# Shaping a minibinder against a Pseudomonas integrase

The starting design is a 69-residue helical minibinder whose first two helices lie against a Pseudomonas integrase, with its N-terminal loop reaching alongside. Every structure and outcome here comes from computation, and no affinity has been measured.

Target sequence: MYTLSPLPAQEAIASLKGLFKGKGQLLTLAETCIGQRDELMLHDMPRLLERAHVSPLHLLPVQLSRHGSQAGTCFLRWRRVDRSAMGTATWQAQLLAGHTPDALVPTLHRLEQQRLLFNAKISLLHAIAQLAQSTASKLDVAERTYQKRLSAIVSEAQ

Starting binder: DFFGLESDEEVELFVVLMFEFLLENGFTIDEAAEIIYEFLTEKFSEEKAAEYTKKGKEKFEKKIKEEQQ

Structure prediction before any mutation:
Amino acid sequence: MYTLSPLPAQEAIASLKGLFKGKGQLLTLAETCIGQRDELMLHDMPRLLERAHVSPLHLLPVQLSRHGSQAGTCFLRWRRVDRSAMGTATWQAQLLAGHTPDALVPTLHRLEQQRLLFNAKISLLHAIAQLAQSTASKLDVAERTYQKRLSAIVSEAQ
Amino acid sequence: DFFGLESDEEVELFVVLMFEFLLENGFTIDEAAEIIYEFLTEKFSEEKAAEYTKKGKEKFEKKIKEEQQ
């Protein structure tokens, strides 16, 4: 893959507010977003890691690496091979370093662009899924509270 | 990191993308701002979440205005 669509087709997008009006549709949206996130982590992430490790990139003192989180979500992060530092500042220092071969500068820039896009897609899909799941839970609470009040009203009318 | 976001600019970009998604799906800008704020409070302080939401909203509105010219 190649290019991933981050969201459903235009027709599906036009109906997504309807999905935010019902618990079942929200859970379907969450499952879809989680599935797309998992596909990116399973297929796109290893390909990016491979591209970042090809010769002569693998000789640089920095590497692109997988960074996991508690929610089972993985992101791409730069780190020094000696583990002394990580993050975007590590990439910036390498790009600006005089010892970095001129021929590798465009490739390092392209890899950073790909890292940023990948992480943004992962973050967006995770956020939408989490929102949909949370909203479905809140709808359940609201419905149960409403039914409790209705039961109380019936009892008082007696 | 939960989102892999390492700077204010990256969080603000995330917020712009969330506004785009939510508006494309029929939410008003005010509804979207509330949703985004609540989401950000799961990771950031209320003060920081409000700041990111405000700045991202401003960037989103500027982007939309420029696209209409």

The binder's Phe14, Met18, Phe21, Ile35 and Phe39 cover a largely hydrophobic stretch of target helix, from Ser123 to Leu131. Binder Glu6 and Glu10 form salt bridges with target Arg77 and Arg115, respectively. Each variant is compared with the parent sequence, the best design so far, and substitutions always refer to the binder.

## Variant 1

Combining Glu6Asp, Phe21Leu and Ala33Ser makes a better binder: agree or disagree? Disagree; it is predicted to bind worse.

No reliable pose emerges. In the parent, Glu6 pairs with target Arg77 and hydrogen-bonds to Thr88, while Phe21 rests on target Ile128. Shorter side chains may fall short at either site. Ala33 has no steady contact to lose.

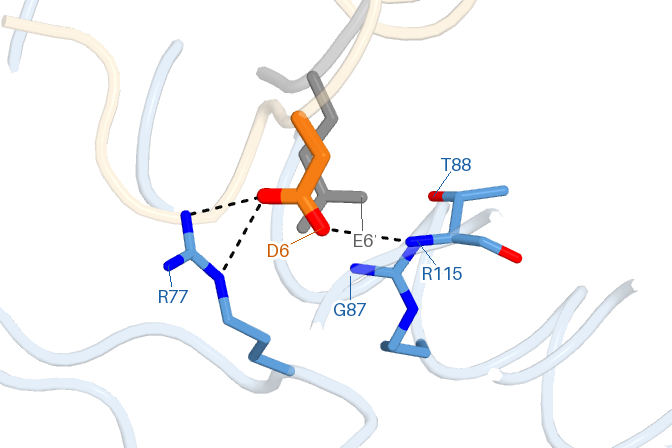
Glu6Asp near target Arg77 and Thr88, with the old side chain gray, the new one orange and target residues blue. The close-ups each come from a single predicted structure, whose polar contacts are dashed; a bond that most other predictions lack is treated as absent in the text.

## Variant 2

Would Phe2Gln with Ile35Tyr make binding worse or better? Neither, the prediction says.

Gln2 gives up the phenylalanine's packing on target His126 and only grazes Ser69 and Phe75. Tyr35 meets target Leu131 as isoleucine does. Both positions seem to allow some latitude in this design.

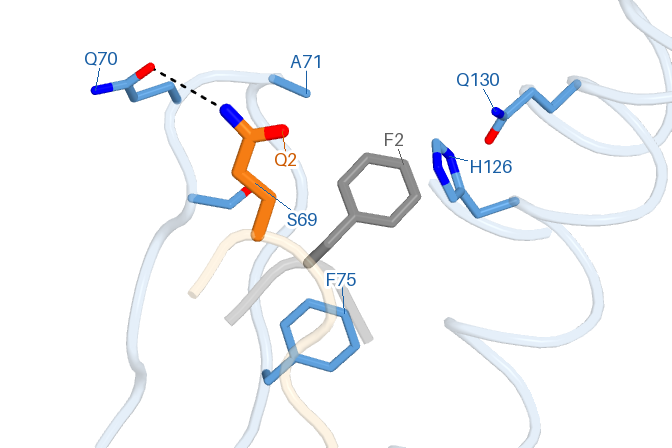
Phe2Gln near target Ser69, Phe75 and His126.

## Variant 3

Does Glu6Tyr with Phe39Ile favor or disfavor binding? It disfavors binding in the model.

The binder has no dependable placement. Tyrosine lacks the negative charge that suits target Arg77, and isoleucine replaces a ring lying against target Ala127 and Gln130. Either could be responsible.

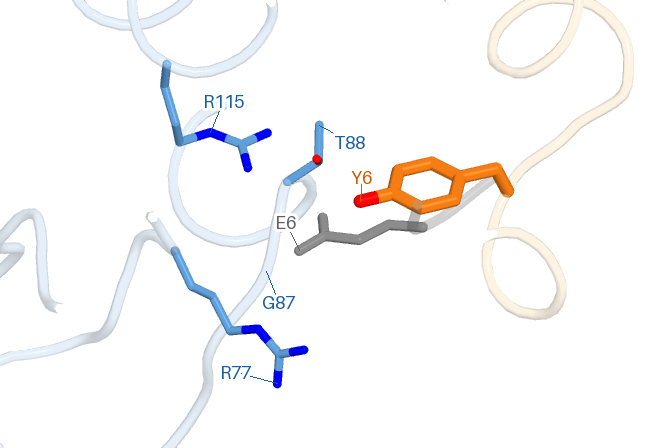
Glu6Tyr beside target Arg77 and Thr88.

## Variant 4

Would swapping in Glu6Ala, Leu22Phe and Glu38Met improve our hit? No, it is a predicted setback.

The pose is again uncertain. Leu22 and Glu38 only brush the target in the parent, so suspicion falls on Ala6, which can form neither the salt bridge nor side-chain hydrogen bonds.

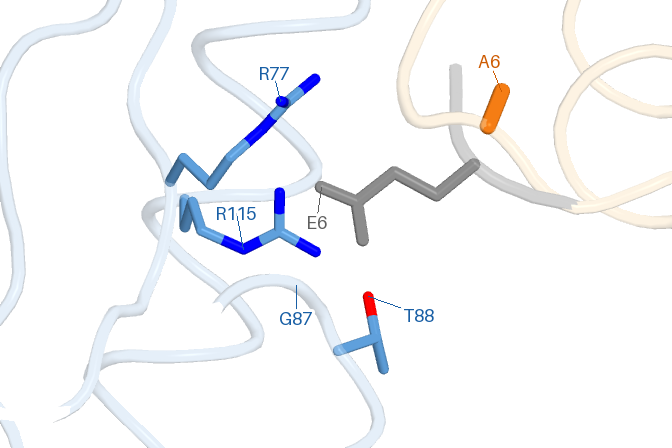
Glu6Ala near target Arg77 and Thr88.

## Variant 5

Suppose someone claims that Glu6Trp, Asn25Ile and Phe39Leu together beat the parent. Should we agree? No; we expect weaker binding.

No trustworthy pose is available to explain it. Tryptophan puts a bulky, uncharged ring where glutamate meets target Arg77, though the substitutions at lightly engaged Asn25 and packed Phe39 may contribute.

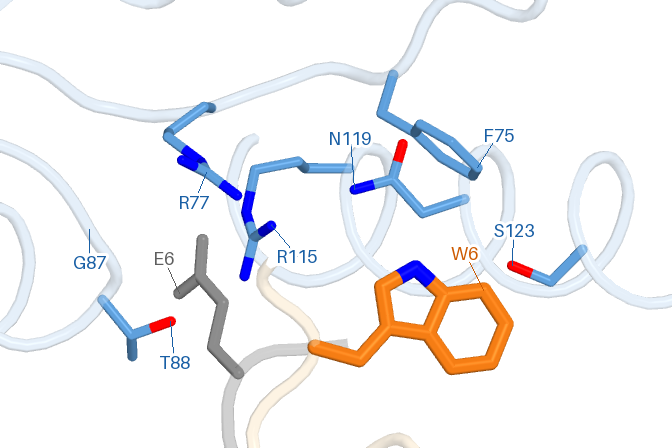
Glu6Trp among target Phe75, Arg77 and Thr88.

## Variant 6

Hypothetically, would Asn25Arg, Phe27Leu and Phe39Ile make this binder worse or better? Better, by prediction, and this becomes the parent sequence.

The binder shifts. Arg25 packs on target Leu16, which asparagine only skims, plausibly using its long aliphatic stem. Leu27 gives up packing on target Phe20, while Ile39 keeps target Ala127 and trades Gln130 for hydrophobic Leu131. Binder Phe3, Leu5 and Leu13 also gain packing. The credit is shared, but Ile39 is evidently acceptable, which points toward Glu6Tyr as variant 3's problem.

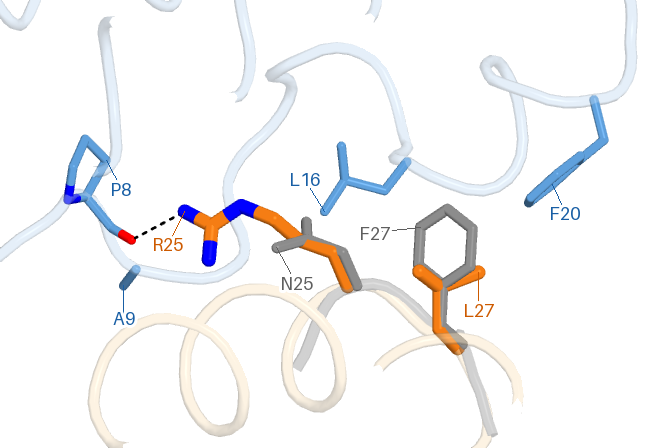
Asn25Arg and Phe27Leu near target Leu16 and Phe20.

## Variant 7

How does Phe3Pro with Leu17Val bear on binding? It strongly disfavors predicted binding.

The complex has no convincing pose. In the parent, Phe3 lies against target Ser123, His126 and Ala127, and Leu17 against Ala120. Proline restricts the loop, while valine is shorter than leucine and less suited to a helix. This pair alone cannot separate those effects.

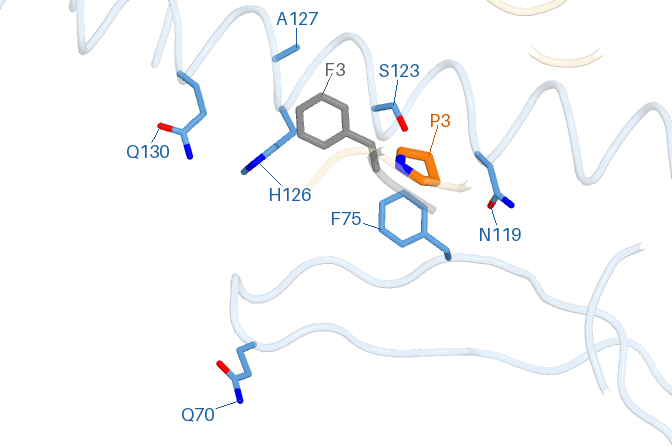
Phe3Pro near target Ser123, His126 and Ala127.

## Variant 8

Would trading the parent for Leu17Val with Ala32Gly be an improvement? No, the computed setback is large.

Again the placement is unreliable. Valine may not reach target Ala120, whose small side chain leaves a partner much space to fill. Ala32 makes no steady contact, but glycine could loosen the second helix.

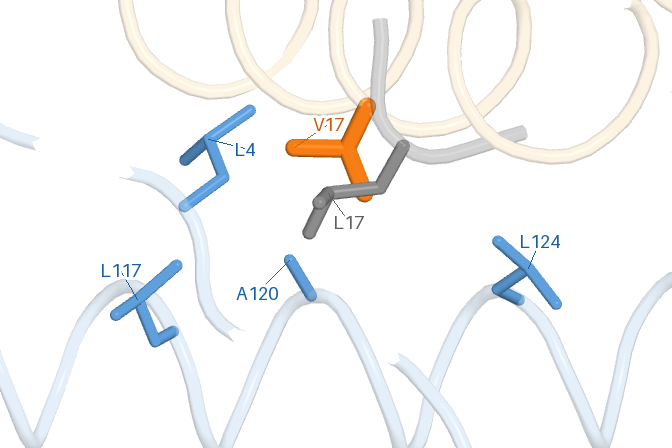
Leu17Val facing target Leu117, Ala120 and Leu124.

## Variant 9

Leu5Lys, Glu6Asp and Glu38Gln give a better binder: true or false? False; predicted binding is far worse.

No pose is credible. Lysine adds charge where Leu5 packs on target Asn119 and Ser123, while Gln38 alters a marginal contact. Aspartate keeps position 6 negative, so reach may matter there as well as charge.

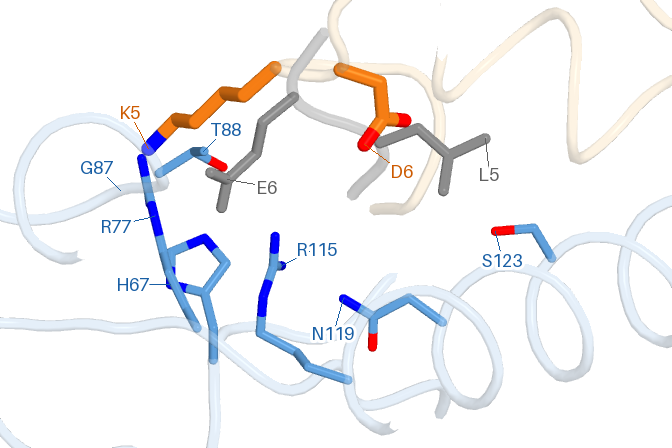
Glu6Asp and Leu5Lys near target Arg77, Asn119 and Ser123.

## Variant 10

What if we make Glu6Arg and Glu24Pro: worse or better? Worse, in the model.

The pose shifts, and Arg6 hydrogen-bonds to target His67 but sits beside Arg77, replacing attraction with likely repulsion. Pro24 grazes target Gln10 and may strain the first helix. New contacts from binder Arg25 apparently do not compensate.

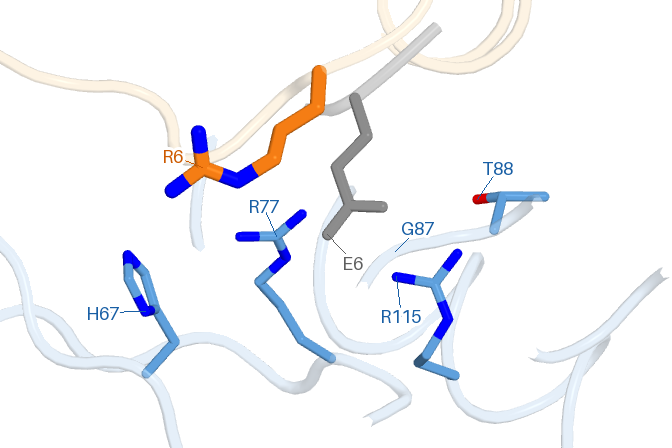
Glu6Arg near target His67 and Arg77.

## Variant 11

Is binding favored or disfavored by Glu10Asp with Phe21Leu? It is predicted to be heavily disfavored.

The binder finds no dependable pose. In the parent, Glu10 reaches target Arg115, and Phe21 covers Leu124 and Ile128. Both substitutions preserve the general chemistry but reduce size, suggesting that fit matters at one or both sites.

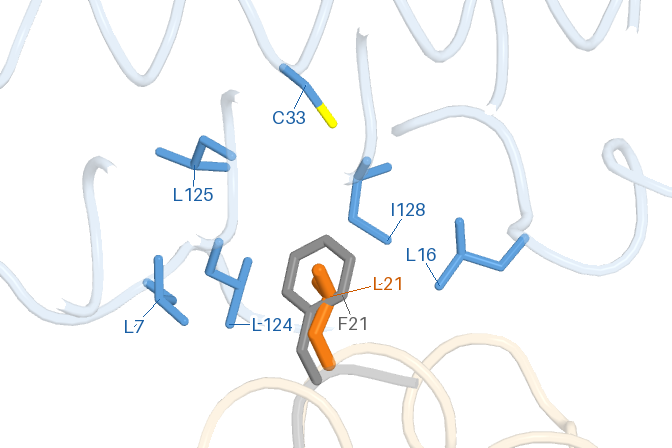
Phe21Leu near target Leu124 and Ile128.

## Variant 12

Would switching to Arg25Leu with Glu38Asp advance our hit? No, we expect a major setback.

Leu25 keeps target Leu16 and adds Phe20, while Asp38 loses a faint touch on Leu131. However, the binder moves, separating its Phe21 from target Leu124 and its Ile39 from Leu131. Local hydrophobic gains may come at the expense of central packing.

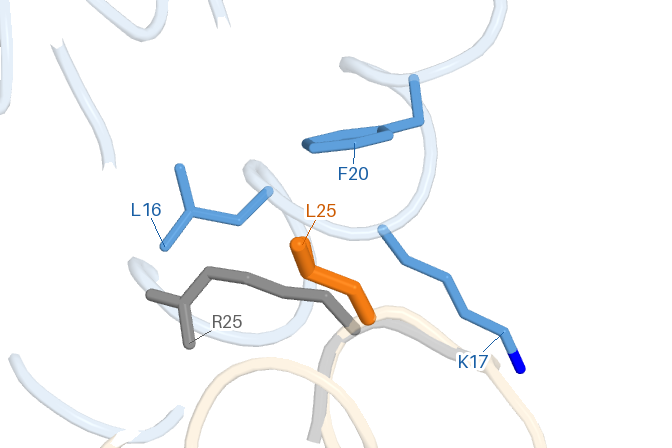
Arg25Leu beside target Leu16 and Phe20.

## Variant 13

Phe3Pro with Met18Gly outperforms the parent: agree or disagree? Agree; it is predicted to bind far better and becomes the parent sequence.

Pro3 keeps target His126 and picks up Phe75. Gly18 surrenders methionine's packing on target Leu124 and Ile128, and Glu6 loses its hydrogen bonds to target Thr88. Yet the first helix gains elsewhere: Glu9 meets target Leu116, Glu10 hydrogen-bonds to Asn119, and Leu17 reaches Leu117. Removing bulk perhaps lets it seat better, though neither substitution is isolated. Proline's acceptance here casts suspicion on Leu17Val in variant 7.

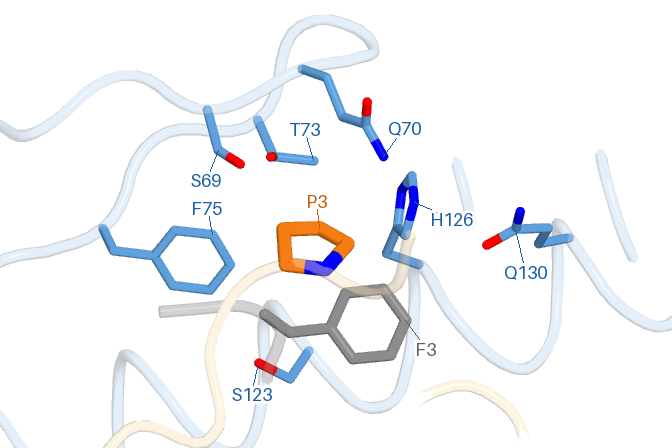
Phe3Pro near target Phe75, Ser123 and His126.

## Variant 14

Would Leu13Met with Ile39Leu weaken or strengthen binding? Neither; the two designs are predicted to be about equal.

Both side chains stay hydrophobic and keep their partners, with Met13 adding target Leu117 and Leu39 adding Ile128. Binder Glu10 loses its salt bridge to target Arg115, possibly offsetting the gains.

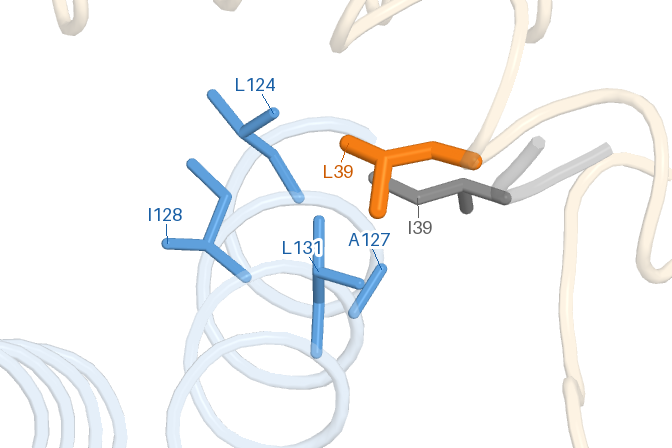
Ile39Leu against target Ala127, Ile128 and Leu131.

## Variant 15

Does Phe2Glu with Leu13Met help or hinder binding? It greatly hinders it, according to the prediction.

Met13 still meets target Leu116, but Glu2 abandons the phenylalanine's contact with target Ala127. The pose shifts, parting binder Pro3 from target His126 and breaking the Glu6 bridge to target Arg77. Since variant 14 tolerates Met13 and variant 2 tolerates neutral Gln2, the new charge is a plausible cause, although the backgrounds differ.

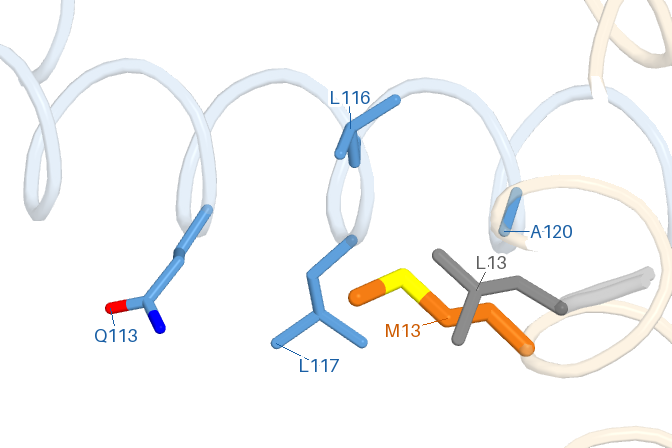
Leu13Met near target Leu116 and Leu117.

## Variant 16

Would adopting Glu61Leu and Gln68Asn improve our hit? No, the model calls it a lateral change.

Both positions lie in the third helix and make no steady target contact before or after.

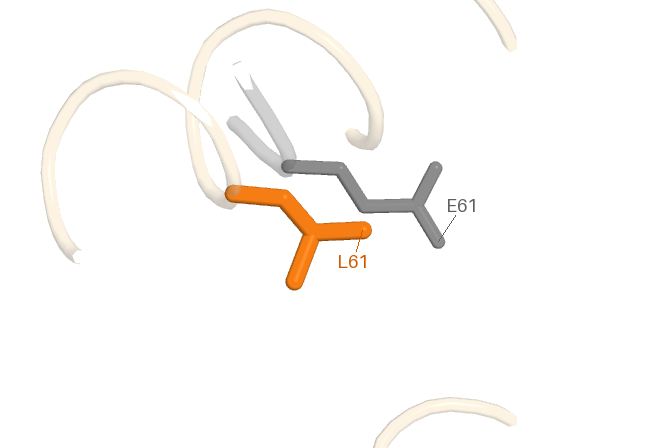
Glu61Leu, with no target residue close enough to draw.

## Variant 17

Ile35Val with Glu38Phe makes a better binder: do you agree? You should; predicted binding improves, and this becomes the parent sequence.

Val35 gives up packing on target Phe20 and only brushes Leu16 and Leu131. Phe38 packs against target Ile13 and Leu131, where glutamate makes only a glancing contact. A ring suits these hydrophobic neighbors and probably drives the gain, though valine may help make room.

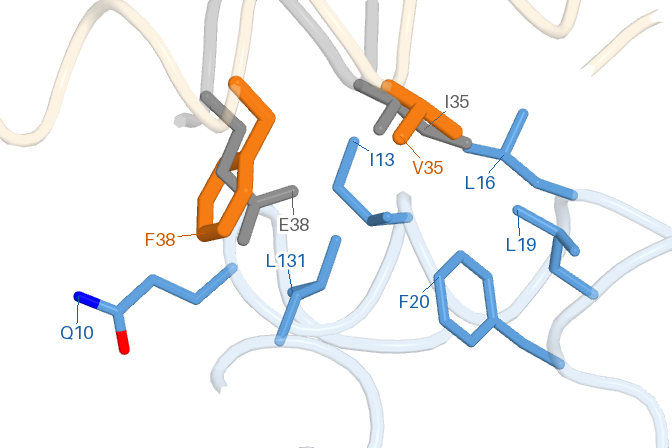
Ile35Val and Glu38Phe near target Ile13, Phe20 and Leu131.

## Variant 18

On this parent, would Leu17Val with Ala32Gly make binding worse or better? Far worse, the model predicts.

Leu17 packs on target Leu117, Ala120 and Lys121, whereas Val17 only skims them, supporting the idea that valine is too short. Gly32 makes no contact but may still weaken its helix. Extra packing by binder Phe21 and Val35 does not rescue the design.

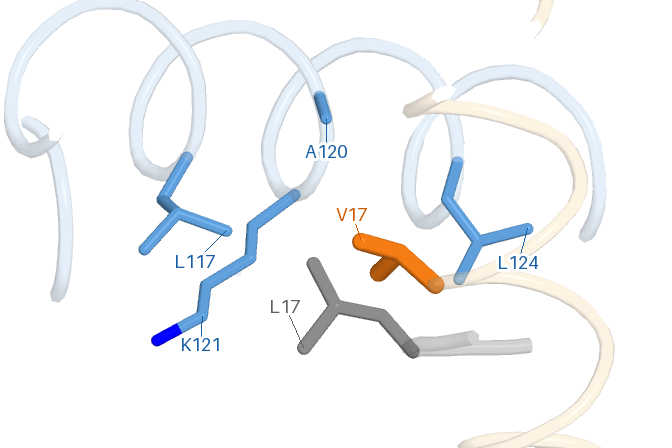
Leu17Val facing target Leu117, Ala120 and Lys121.

## What this target wants

The best design is variant 17, which carries Phe3Pro, Met18Gly, Asn25Arg, Phe27Leu, Ile35Val, Glu38Phe and Phe39Ile. It has a confidently modelled interface and is predicted to bind far better than the start.

Final binder: DFPGLESDEEVELFVVLGFEFLLERGLTIDEAAEVIYFILTEKFSEEKAAEYTKKGKEKFEKKIKEEQQ

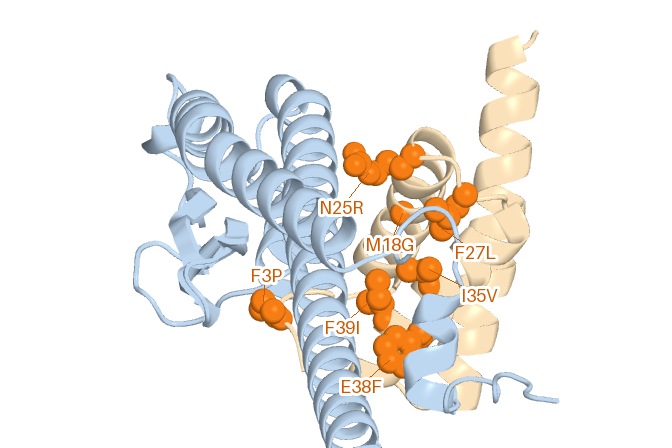
The final complex, with the target pale blue, the binder pale orange and side chains that differ from the start as orange spheres.

The predictions favor a hydrophobic face along the target helix from Leu116 to Leu131. The binder supplies leucine or methionine at 13, phenylalanine at 14, leucine at 17, a ring at 38, and isoleucine or leucine at 39. Its Phe21 ends up against target Leu29, Cys33 and Ile128, with Arg25 also on Leu29 and Leu27 on Leu19. Glycine at 18 is favored together with Pro3, which nestles against target Ser69, Phe75 and His126.

They also favor glutamates at binder positions 6 and 10, facing target Arg77 and Arg115. Every variant replacing either fares worse, though always with other substitutions present. With the same caveat, the predictions argue against shortening Leu17 or Phe21, replacing Arg25 with leucine, and putting glutamate at 2 or lysine at 5.